The starting design is an 80-residue minibinder that lays two helices against a mostly helical patch of its target, an antibiotic biosynthesis monooxygenase from Streptomyces.

Target sequence: MGDMSNRPNAAERATPTALPEPPYYAAIFTSLRTDAASDTGPDDPDGYARTAERLSRLVRDIPGFLGEDFAHTPGGLAVSIAYFSDLAGIERWREHPDHLAAKRRGRARWYERYAIHIARVEQHHEFSRPV

Starting binder sequence: NNFGDKNGKLLDIKAEKNDEFYKFDILLKVGDEEKKVLVRVDKSDIPDPGDYEFEAEVAIYAAVMPYVSEEVMDEIIDKV

This is the structural model for those sequences.
């Protein structure tokens, strides 16, 4: 999928997305970024950050989208997981013109390596520490 | 979007880029017919000048994807 969309606001603490009962599907994008993609200065000179933010907004409108999780170790791996109710949702996202253009840019400029895994989630368990 | 029979090929492309817009005139061969695809991207609709090229790529993909494979879409982008 080449999904770069899941990037929380630096002022807000990320939390695992709440999901319905399985089954559902996870599109898992694991990547190692180039220096060009790592420059997150105020001007975003290579456009990685604002492209990722744009995709995060767009994916929410794809029928079947359930939520997303994102984590990044600076200088290391990034993991973006987009959850969908069915495979058709993943395919609709894969075909989106913004996503296709970002995928091309990612191959050319933003990623040293990446892997995409499409998985069906059979079971889930959630824990929240009592307040 | 229908990806199953995307057999279009690029015949020609002309690009006009200036301070106000990007415009692309794309000629495709789809089966036995020629298909003309016109794409216009107005810079006034794009708040960040750093996004002009990306917006142009998105607009081209959206316009040609009914007719051509992803590989041909990339060929078109490489020529503009």
């Amino acid at each position: 999928m080449g999904d770069m969309s899941n990037r929380p606001n630096a002022a807000e603490r990320a939390t695992p997305t709440a999901l319905p009962e399985p089954p559902y599907y996870a599109a898992i994008f694991t990547s190692l970024r180039t220096d060009a993609a790592s420059d997150t200065g105020p001007d975003d000179p290579d456009g990685y950050a604002r492209t990722a933010e744009r995709l995060s907004r767009l994916v929410r409108d794809i029928p079947g989208f359930l939520g997303e999780d994102f984590a990044h170790t600076p200088g290391g791996l990034a993991v973006s997981i987009a959850y969908f109710s069915d495979l058709a949702g993943i395919e609709r996202w894969r075909e989106h013109p913004d996503h296709l253009a970002a995928k091309r840019r990612g191959r050319a400029r933003w990623y040293e390596r990446y892997a995409i895994h499409i998985a069906r989630v059979e079971q889930h368990h959630e824990f929240s520490r009592p307040v | 979007n229908n990806f199953g029979d995307k057999n279009g090929k690029l015949l020609d492309i002309k690009a006009e880029k200036n301070d106000e817009f990007y415009k692309f005139d794309i000629l495709l061969k789809v089966g036995d017919e020629e298909k003309k695809v016109l794409v216009r991207v107005d810079k006034s609709d794009i708040p960040d000048p750093g996004d002009y090229e990306f917006e142009a790529e998105v607009a081209i993909y959206a316009a040609v994807m009914p007719y051509v494979s992803e590989e041909v879409m990339d060929e078109i982008i490489d020529k503009v």

Every structure and binding outcome here comes from computation, not measurement.

On the binder's first helix, Phe54, Val58, Tyr61, Ala62 and Met65 cover a surface built around target Pro97, Leu100, Ala101 and Ala102. Acidic binder side chains surround them: Asp48, Asp51 and Glu55 pair with target Arg50 or Arg54, while Asp74 and Asp78 on the second helix reach target Arg104. Each step mutates the best design so far, called the incumbent, and is compared with it.

## Step 1: positions 3 and 57

Q: Would Phe3Arg/Glu57Leu be a gain or a loss for predicted binding?

A: A gain, and both mutations are carried forward. On the first helix, position 57 trades salt bridges with target Arg104 and Arg105 for packing against Ala101. Loop position 3 stops resting on target Glu95, and binder Met73 picks up target Leu100. Leucine plausibly extends the nonpolar core of the interface, though neither mutation is tested alone.

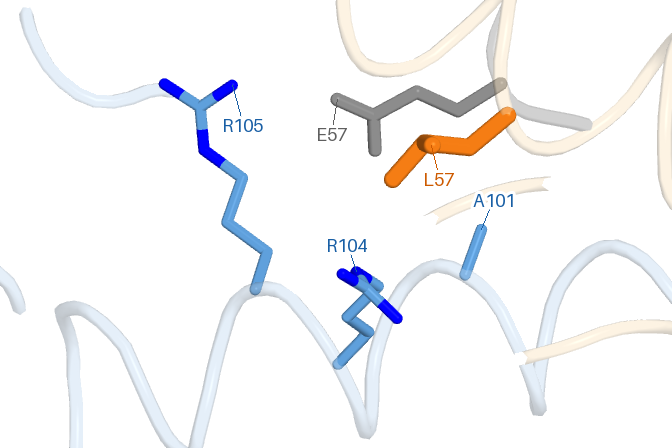
Glu57Leu beside target Ala101, Arg104 and Arg105, with the old side chain gray, the new one orange and target residues blue. Here and below, any dashes link polar atoms that lie close in one sampled model; the text counts only contacts that most of the models share.

## Step 2: positions 54 and 61

Q: Is the Phe54His/Tyr61Ile variant predicted to bind less well than the incumbent?

A: Yes, less well, so it is set aside. His54 gains a hydrogen bond to target Asp98 but loses phenylalanine's packing against Thr51 and Ala101. Ile61 keeps tyrosine's partners, while binder Asp78 loses its salt bridge to target Arg104. The smaller side chains may cover this surface less fully, at a cost the hydrogen bond cannot repay.

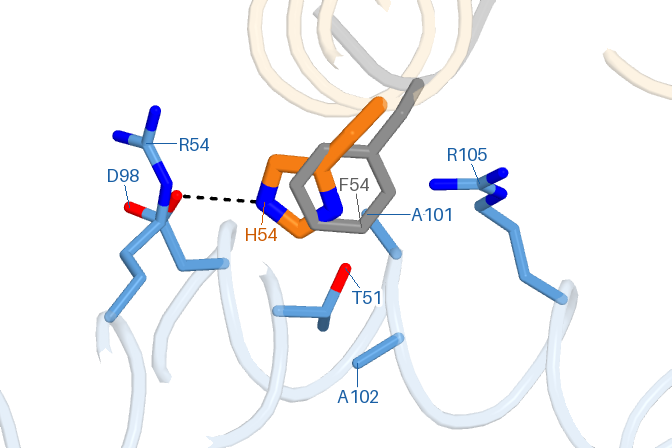
Phe54His among target Thr51, Asp98, Ala101 and Ala102.

## Step 3: position 78

Q: How should we classify the effect of Asp78Tyr on computed affinity: enhancing, neutral or detrimental?

A: Strongly detrimental, and the incumbent stays. Asp78, on the second helix, forms a salt bridge with target Arg104; with tyrosine there, the binder cannot be placed reliably on the target. Lost charge and added bulk are both plausible causes.

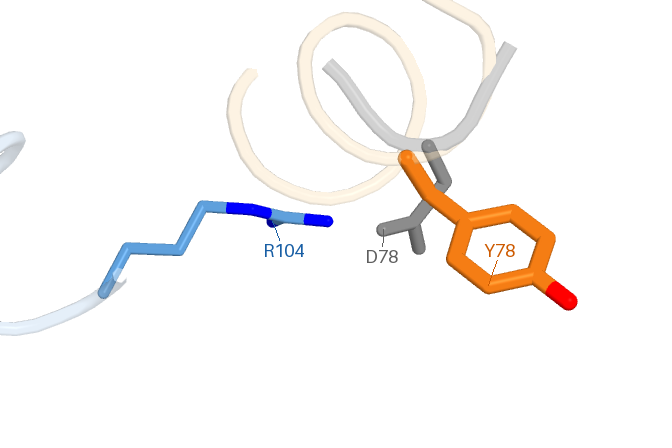
Asp78Tyr near target Arg104, with the variant laid onto the earlier design's pose.

## Step 4: position 70

Q: True or false: with Glu70Tyr, the binder is no longer expected to bind as well as the incumbent?

A: False; it is predicted to bind better, and Tyr70 is kept. Glutamate at this second-helix position pairs with target Arg94 and lies against Leu100. Tyrosine packs against both and adds a hydrogen bond to target Glu91, although binder Met73 slips off Leu100. A ring with a polar tip seems to suit this mixed surface better than a charge does.

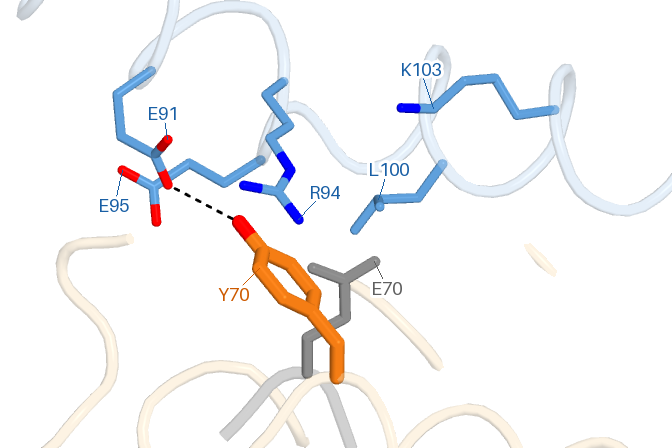
Glu70Tyr with target Glu91, Arg94 and Leu100.

## Step 5: position 61

Q: Is predicted binding better after Tyr61Asn, or not?

A: It is far worse, and the mutation is dropped. From the first helix, Tyr61 spans target Pro97, Leu100, Ala101 and Arg104. Asparagine reaches only Pro97. The short, polar side chain probably leaves the nonpolar center of the site poorly covered.

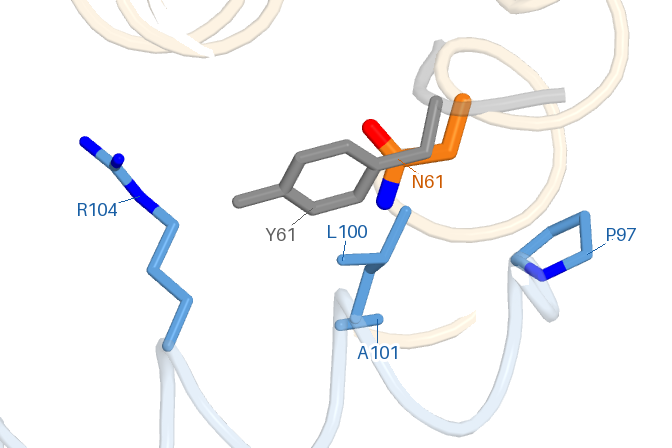
Tyr61Asn facing target Pro97, Leu100, Ala101 and Arg104.

## Step 6: positions 54 and 62

Q: Could you check whether Phe54Met/Ala62Glu gives the target a stronger predicted partner than the incumbent?

A: No, a much weaker one, so neither mutation stays. Met54 still meets target Thr51, Ala101 and Ala102. Glu62 keeps alanine's contact with target Pro97 but brings a negative charge close to Asp98, and binder Val58 loses touch with Pro97. Repulsion may contribute, as may the missing aromatic ring; this step cannot separate them.

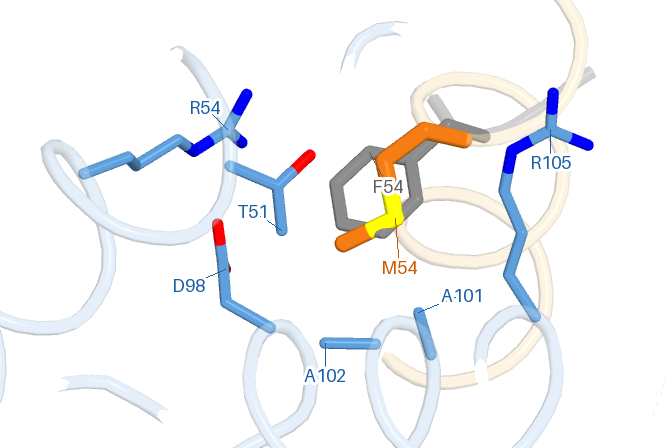
Phe54Met against target Thr51, Ala101 and Ala102.

## Step 7: positions 3 and 70

Q: Would Arg3Tyr/Tyr70Glu be a gain or a loss for modelled binding?

A: A loss, and the incumbent holds. Binder Arg3, which by now forms a salt bridge with target Glu95, gives way to a tyrosine that simply leans on it. Glu70 pairs with target Arg94 and Lys103 but gives up the Glu91 hydrogen bond and the ring's packing. This agrees with step 4, though position 3 may share the blame.

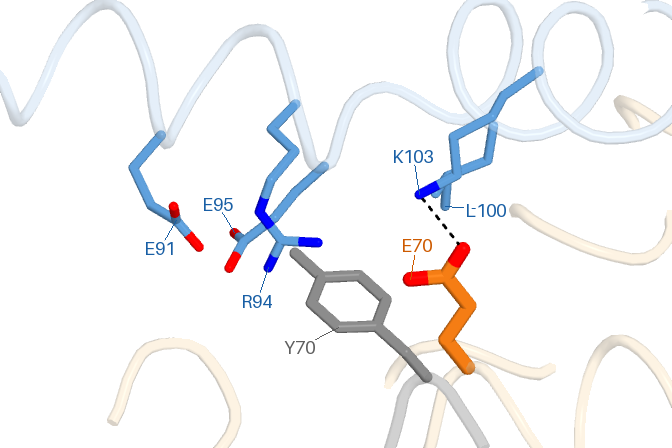
Tyr70Glu with target Glu91, Arg94, Leu100 and Lys103.

## Step 8: positions 1 and 58

Q: Is the Asn1Glu/Val58Arg variant expected to bind less well than the incumbent?

A: No, about as well in the prediction, and it is not adopted. Position 1, previously without a lasting contact, only grazes the target. Arg58 retains valine's packing against target Pro97 and Asp98 but sits near the like charge of target Arg54. A new salt bridge from binder Glu53 to target Arg105, with extra packing elsewhere, may offset that repulsion.

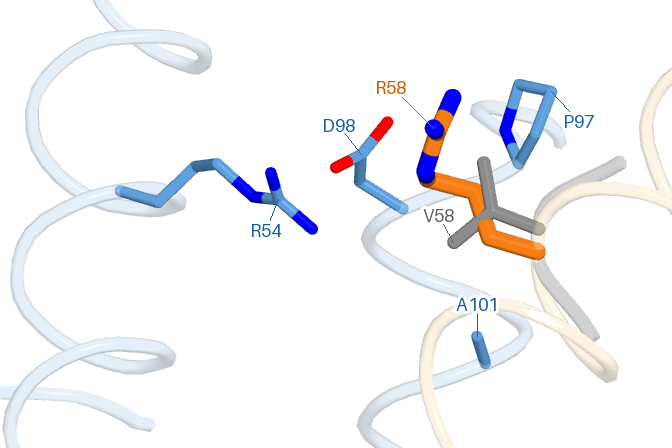
Val58Arg near target Arg54, Pro97 and Asp98.

## Step 9: positions 54, 55, 65 and 74

Q: Is Phe54Met/Glu55Gln/Met65Gln/Asp74Val enhancing, neutral or detrimental for predicted affinity?

A: Severely detrimental, and all are discarded. In the incumbent, Glu55 and Asp74 pair with target Arg54 and Arg104 respectively, while Phe54 and Met65 supply packing. The variant yields no trustworthy bound arrangement, so its contacts are unknown. Removing those charges while altering the packing may be too much at once, but no single mutation can be blamed.

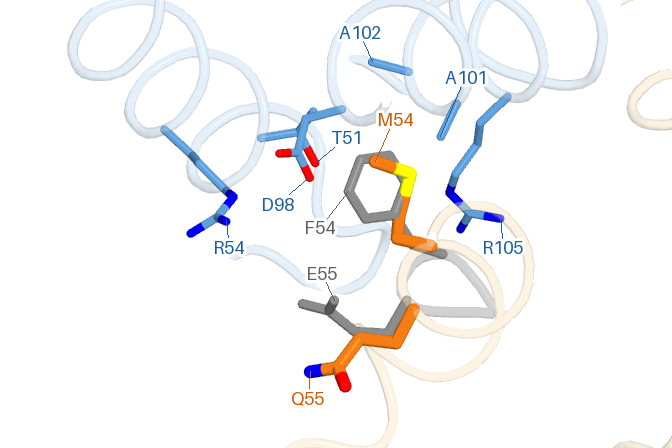
Phe54Met and Glu55Gln with target Thr51, Arg54, Ala101 and Ala102.

## Step 10: position 62

Q: True or false: with Ala62Ser, predicted binding falls below the incumbent's?

A: False; it is about the same, and alanine stays. Serine rests on target Pro97 just as alanine does, and binder Tyr70 adds contact with target Glu95. This spot apparently accepts a small, uncharged polar group without profiting from it.

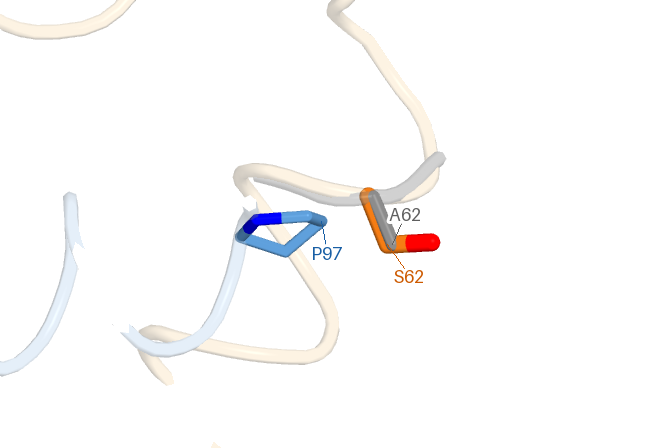
Ala62Ser beside target Pro97.

## Step 11: positions 50 and 65

Q: Is computed binding better after Gly50Ile/Met65Val, or not?

A: Better, yes, and this becomes the incumbent. Early in the first helix, Gly50 hardly reaches target Arg50, whereas isoleucine packs against Asp46 in a target loop. Val65 gives up methionine's packing on target Glu95 and Pro97. Elsewhere, binder Val58 shifts from target Pro97 to Ala101, and binder Tyr70 and Met73 gain target Glu95 and Leu100 respectively. The helices may settle more favorably, through either mutation or both.

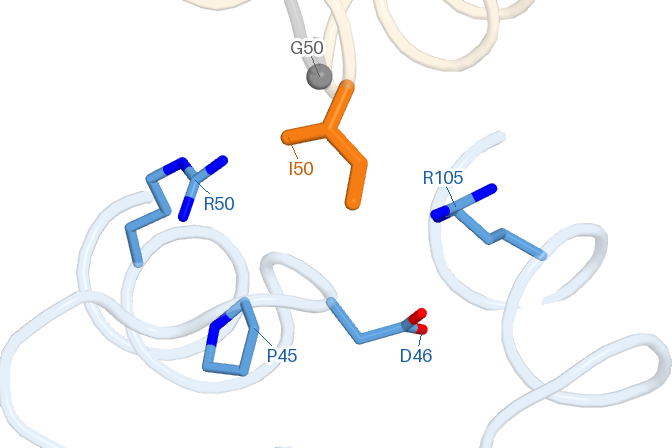
Gly50Ile near target Pro45, Asp46, Arg50 and Arg105.

## Step 12: positions 54 and 70

Q: Can you tell whether Phe54Trp/Tyr70Glu gives the target a stronger predicted partner?

A: No, a far weaker one, and the incumbent remains. Trp54 keeps target Thr51, Ala101 and Ala102 but loses Arg105. Glu70 forms salt bridges with target Lys103 and Arg107 while surrendering Glu91, Arg94 and Glu95. Glutamate again seems a poor exchange for tyrosine, and tryptophan may fit awkwardly, though the contacts do not explain so large a drop.

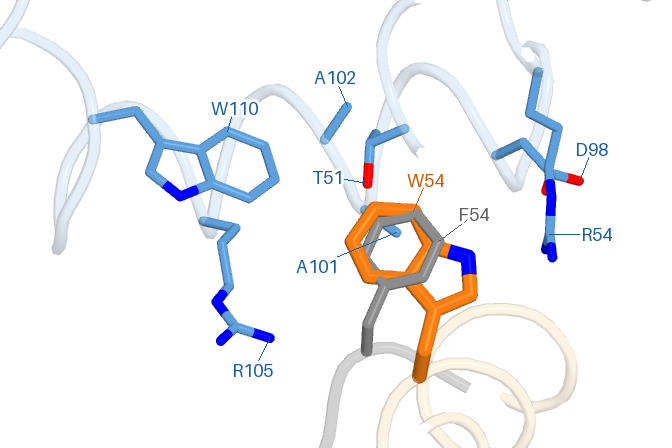
Phe54Trp among target Thr51, Ala101, Ala102, Arg105 and Trp110.

## Step 13: positions 21, 48, 52 and 63

Q: Would Phe21Tyr/Asp48Asn/Tyr52Gly/Ala63Gly be a gain or a loss for expected binding?

A: A gain, and all four are carried forward. Positions 21, on a strand, and 52 and 63, on the first helix, make no lasting target contact before or after. Loop position 48 loses its salt bridge to target Arg50. The new contacts lie elsewhere: binder Ile50 makes a backbone hydrogen bond to target Arg105, binder Phe54 meets target Arg54, and binder Val58 returns from target Ala101 to Pro97. The helix may have shifted, but the mutated residues' own contacts do not explain the result.

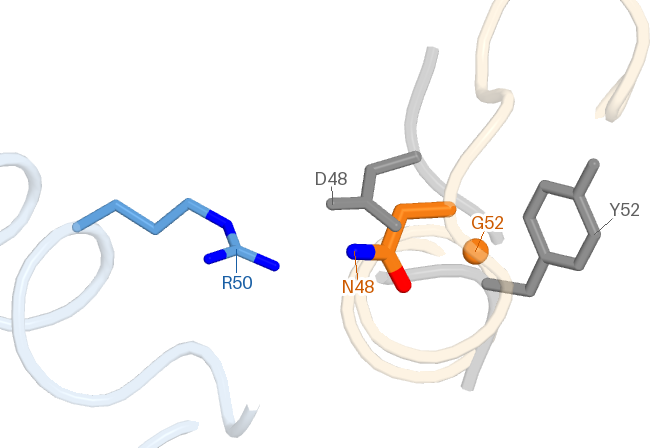
Asp48Asn and Tyr52Gly with target Arg50.

## Step 14: positions 1 and 61

Q: Is the Asn1Tyr/Tyr61His variant predicted to bind less well than the incumbent?

A: Yes, far less well, and it is rejected. No dependable complex emerges. In the incumbent, Asn1 only brushes target Glu91, while Tyr61 covers target Pro97, Leu100, Ala101 and Arg104. Given step 5, the smaller, more polar residue at 61 is the likelier cause, though it is not isolated here.

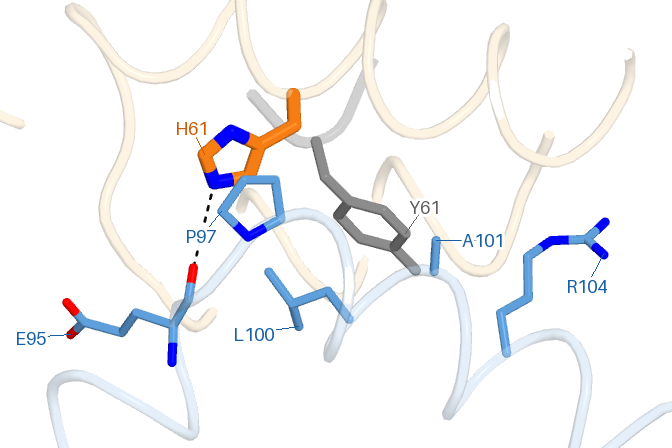
Tyr61His with target Pro97, Leu100, Ala101 and Arg104.

## Step 15: positions 65 and 70

Q: How would you classify Val65Thr/Tyr70Gly for modelled affinity: enhancing, neutral or detrimental?

A: Detrimental, so neither is kept. Thr65 only skims target Glu95, where valine packs. Gly70 has no side chain to replace tyrosine's contacts with target Glu91, Arg94, Glu95 and Leu100, and binder Arg3 and Met73 lose their partners too. Stripping this edge of the interface probably accounts for the decline.

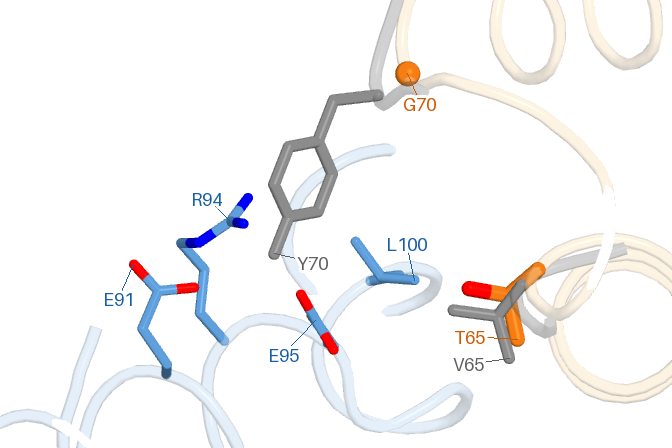
Tyr70Gly and Val65Thr with target Glu91, Arg94, Glu95 and Leu100.

## Step 16: positions 50 and 65

Q: True or false: with Ile50Asp/Val65Met, the binder is no longer predicted to match the incumbent?

A: True; it is expected to bind less well and is dropped. Met65 regains target Pro97, but Asp50 loses the backbone hydrogen bond to target Arg105 and scarcely meets target Arg50. Binder Glu53 and Phe54 also let go of Arg105. Losing hold of that arginine may outweigh the added packing.

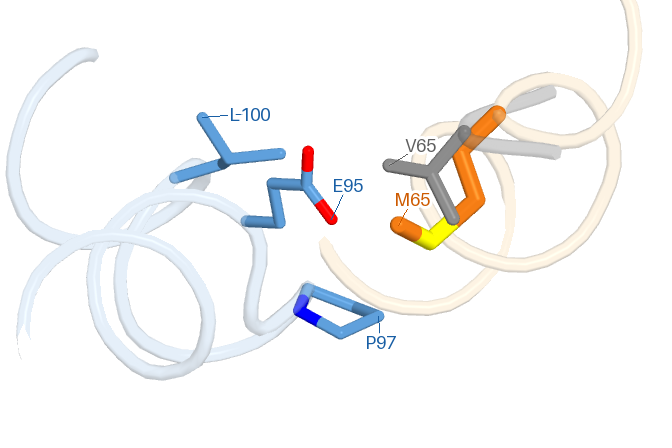
Val65Met near target Glu95, Pro97 and Leu100.

## Step 17: positions 50 and 78

Q: Is predicted binding better after Ile50Glu/Asp78Pro, or not?

A: It is much worse, and the incumbent stands. As in step 16, binder positions 50, 53 and 54 all lose target Arg105, and the new acid only grazes target Pro45 and Arg50. Pro78 also forfeits the salt bridge to target Arg104 and may distort the end of the second helix. Both mutations plausibly contribute.

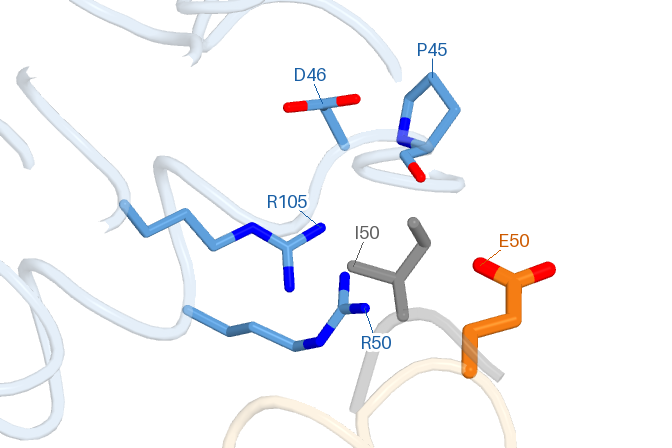
Ile50Glu near target Pro45, Asp46, Arg50 and Arg105.

## What the target wants

The best design is the one from step 13, predicted to bind far better than the start, with a confidently modelled interface. It carries Phe3Arg/Phe21Tyr/Asp48Asn/Gly50Ile/Tyr52Gly/Glu57Leu/Ala63Gly/Met65Val/Glu70Tyr.

Final binder sequence: NNRGDKNGKLLDIKAEKNDEYYKFDILLKVGDEEKKVLVRVDKSDIPNPIDGEFEALVAIYAGVVPYVSYEVMDEIIDKV

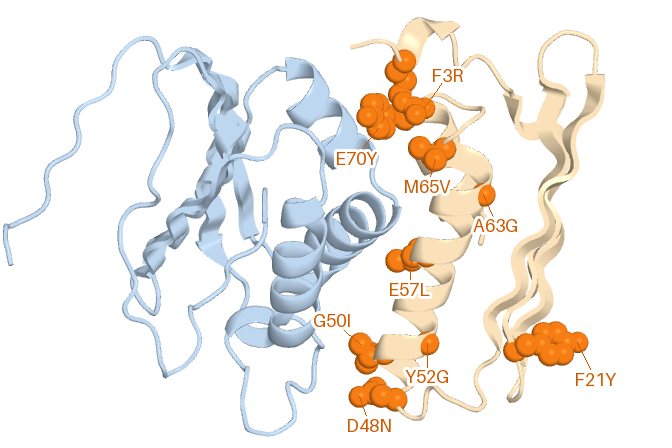
The whole final complex, with the target pale blue, the binder pale orange and side chains that differ from the start as orange spheres.

The predictions favor an aromatic, nonpolar center over target Pro97, Leu100, Ala101 and Ala102. Binder Phe54 and Tyr61 provide it, supported by Leu57, Val58 and a small, uncharged residue at 62. Binder Tyr70 extends the packing and hydrogen-bonds to target Glu91. Single mutations support both tyrosines, whereas the case for Phe54, Leu57, Ile50 and Val65 rests on combined changes.

Around that center, the predictions favor acids facing the target's arginines: binder Asp51 with Arg50, Glu55 with Arg54, Glu53 with Arg105, Asp74 with Arg104 and Arg107, and Asp78 with Arg104. Extra negative charge is not welcome everywhere, however, since variants with acids at binder positions 50, 62 or 70 fare worse. The predictions also argue against shrinking Tyr61, exchanging Phe54 for histidine, methionine or tryptophan, and giving up Asp78.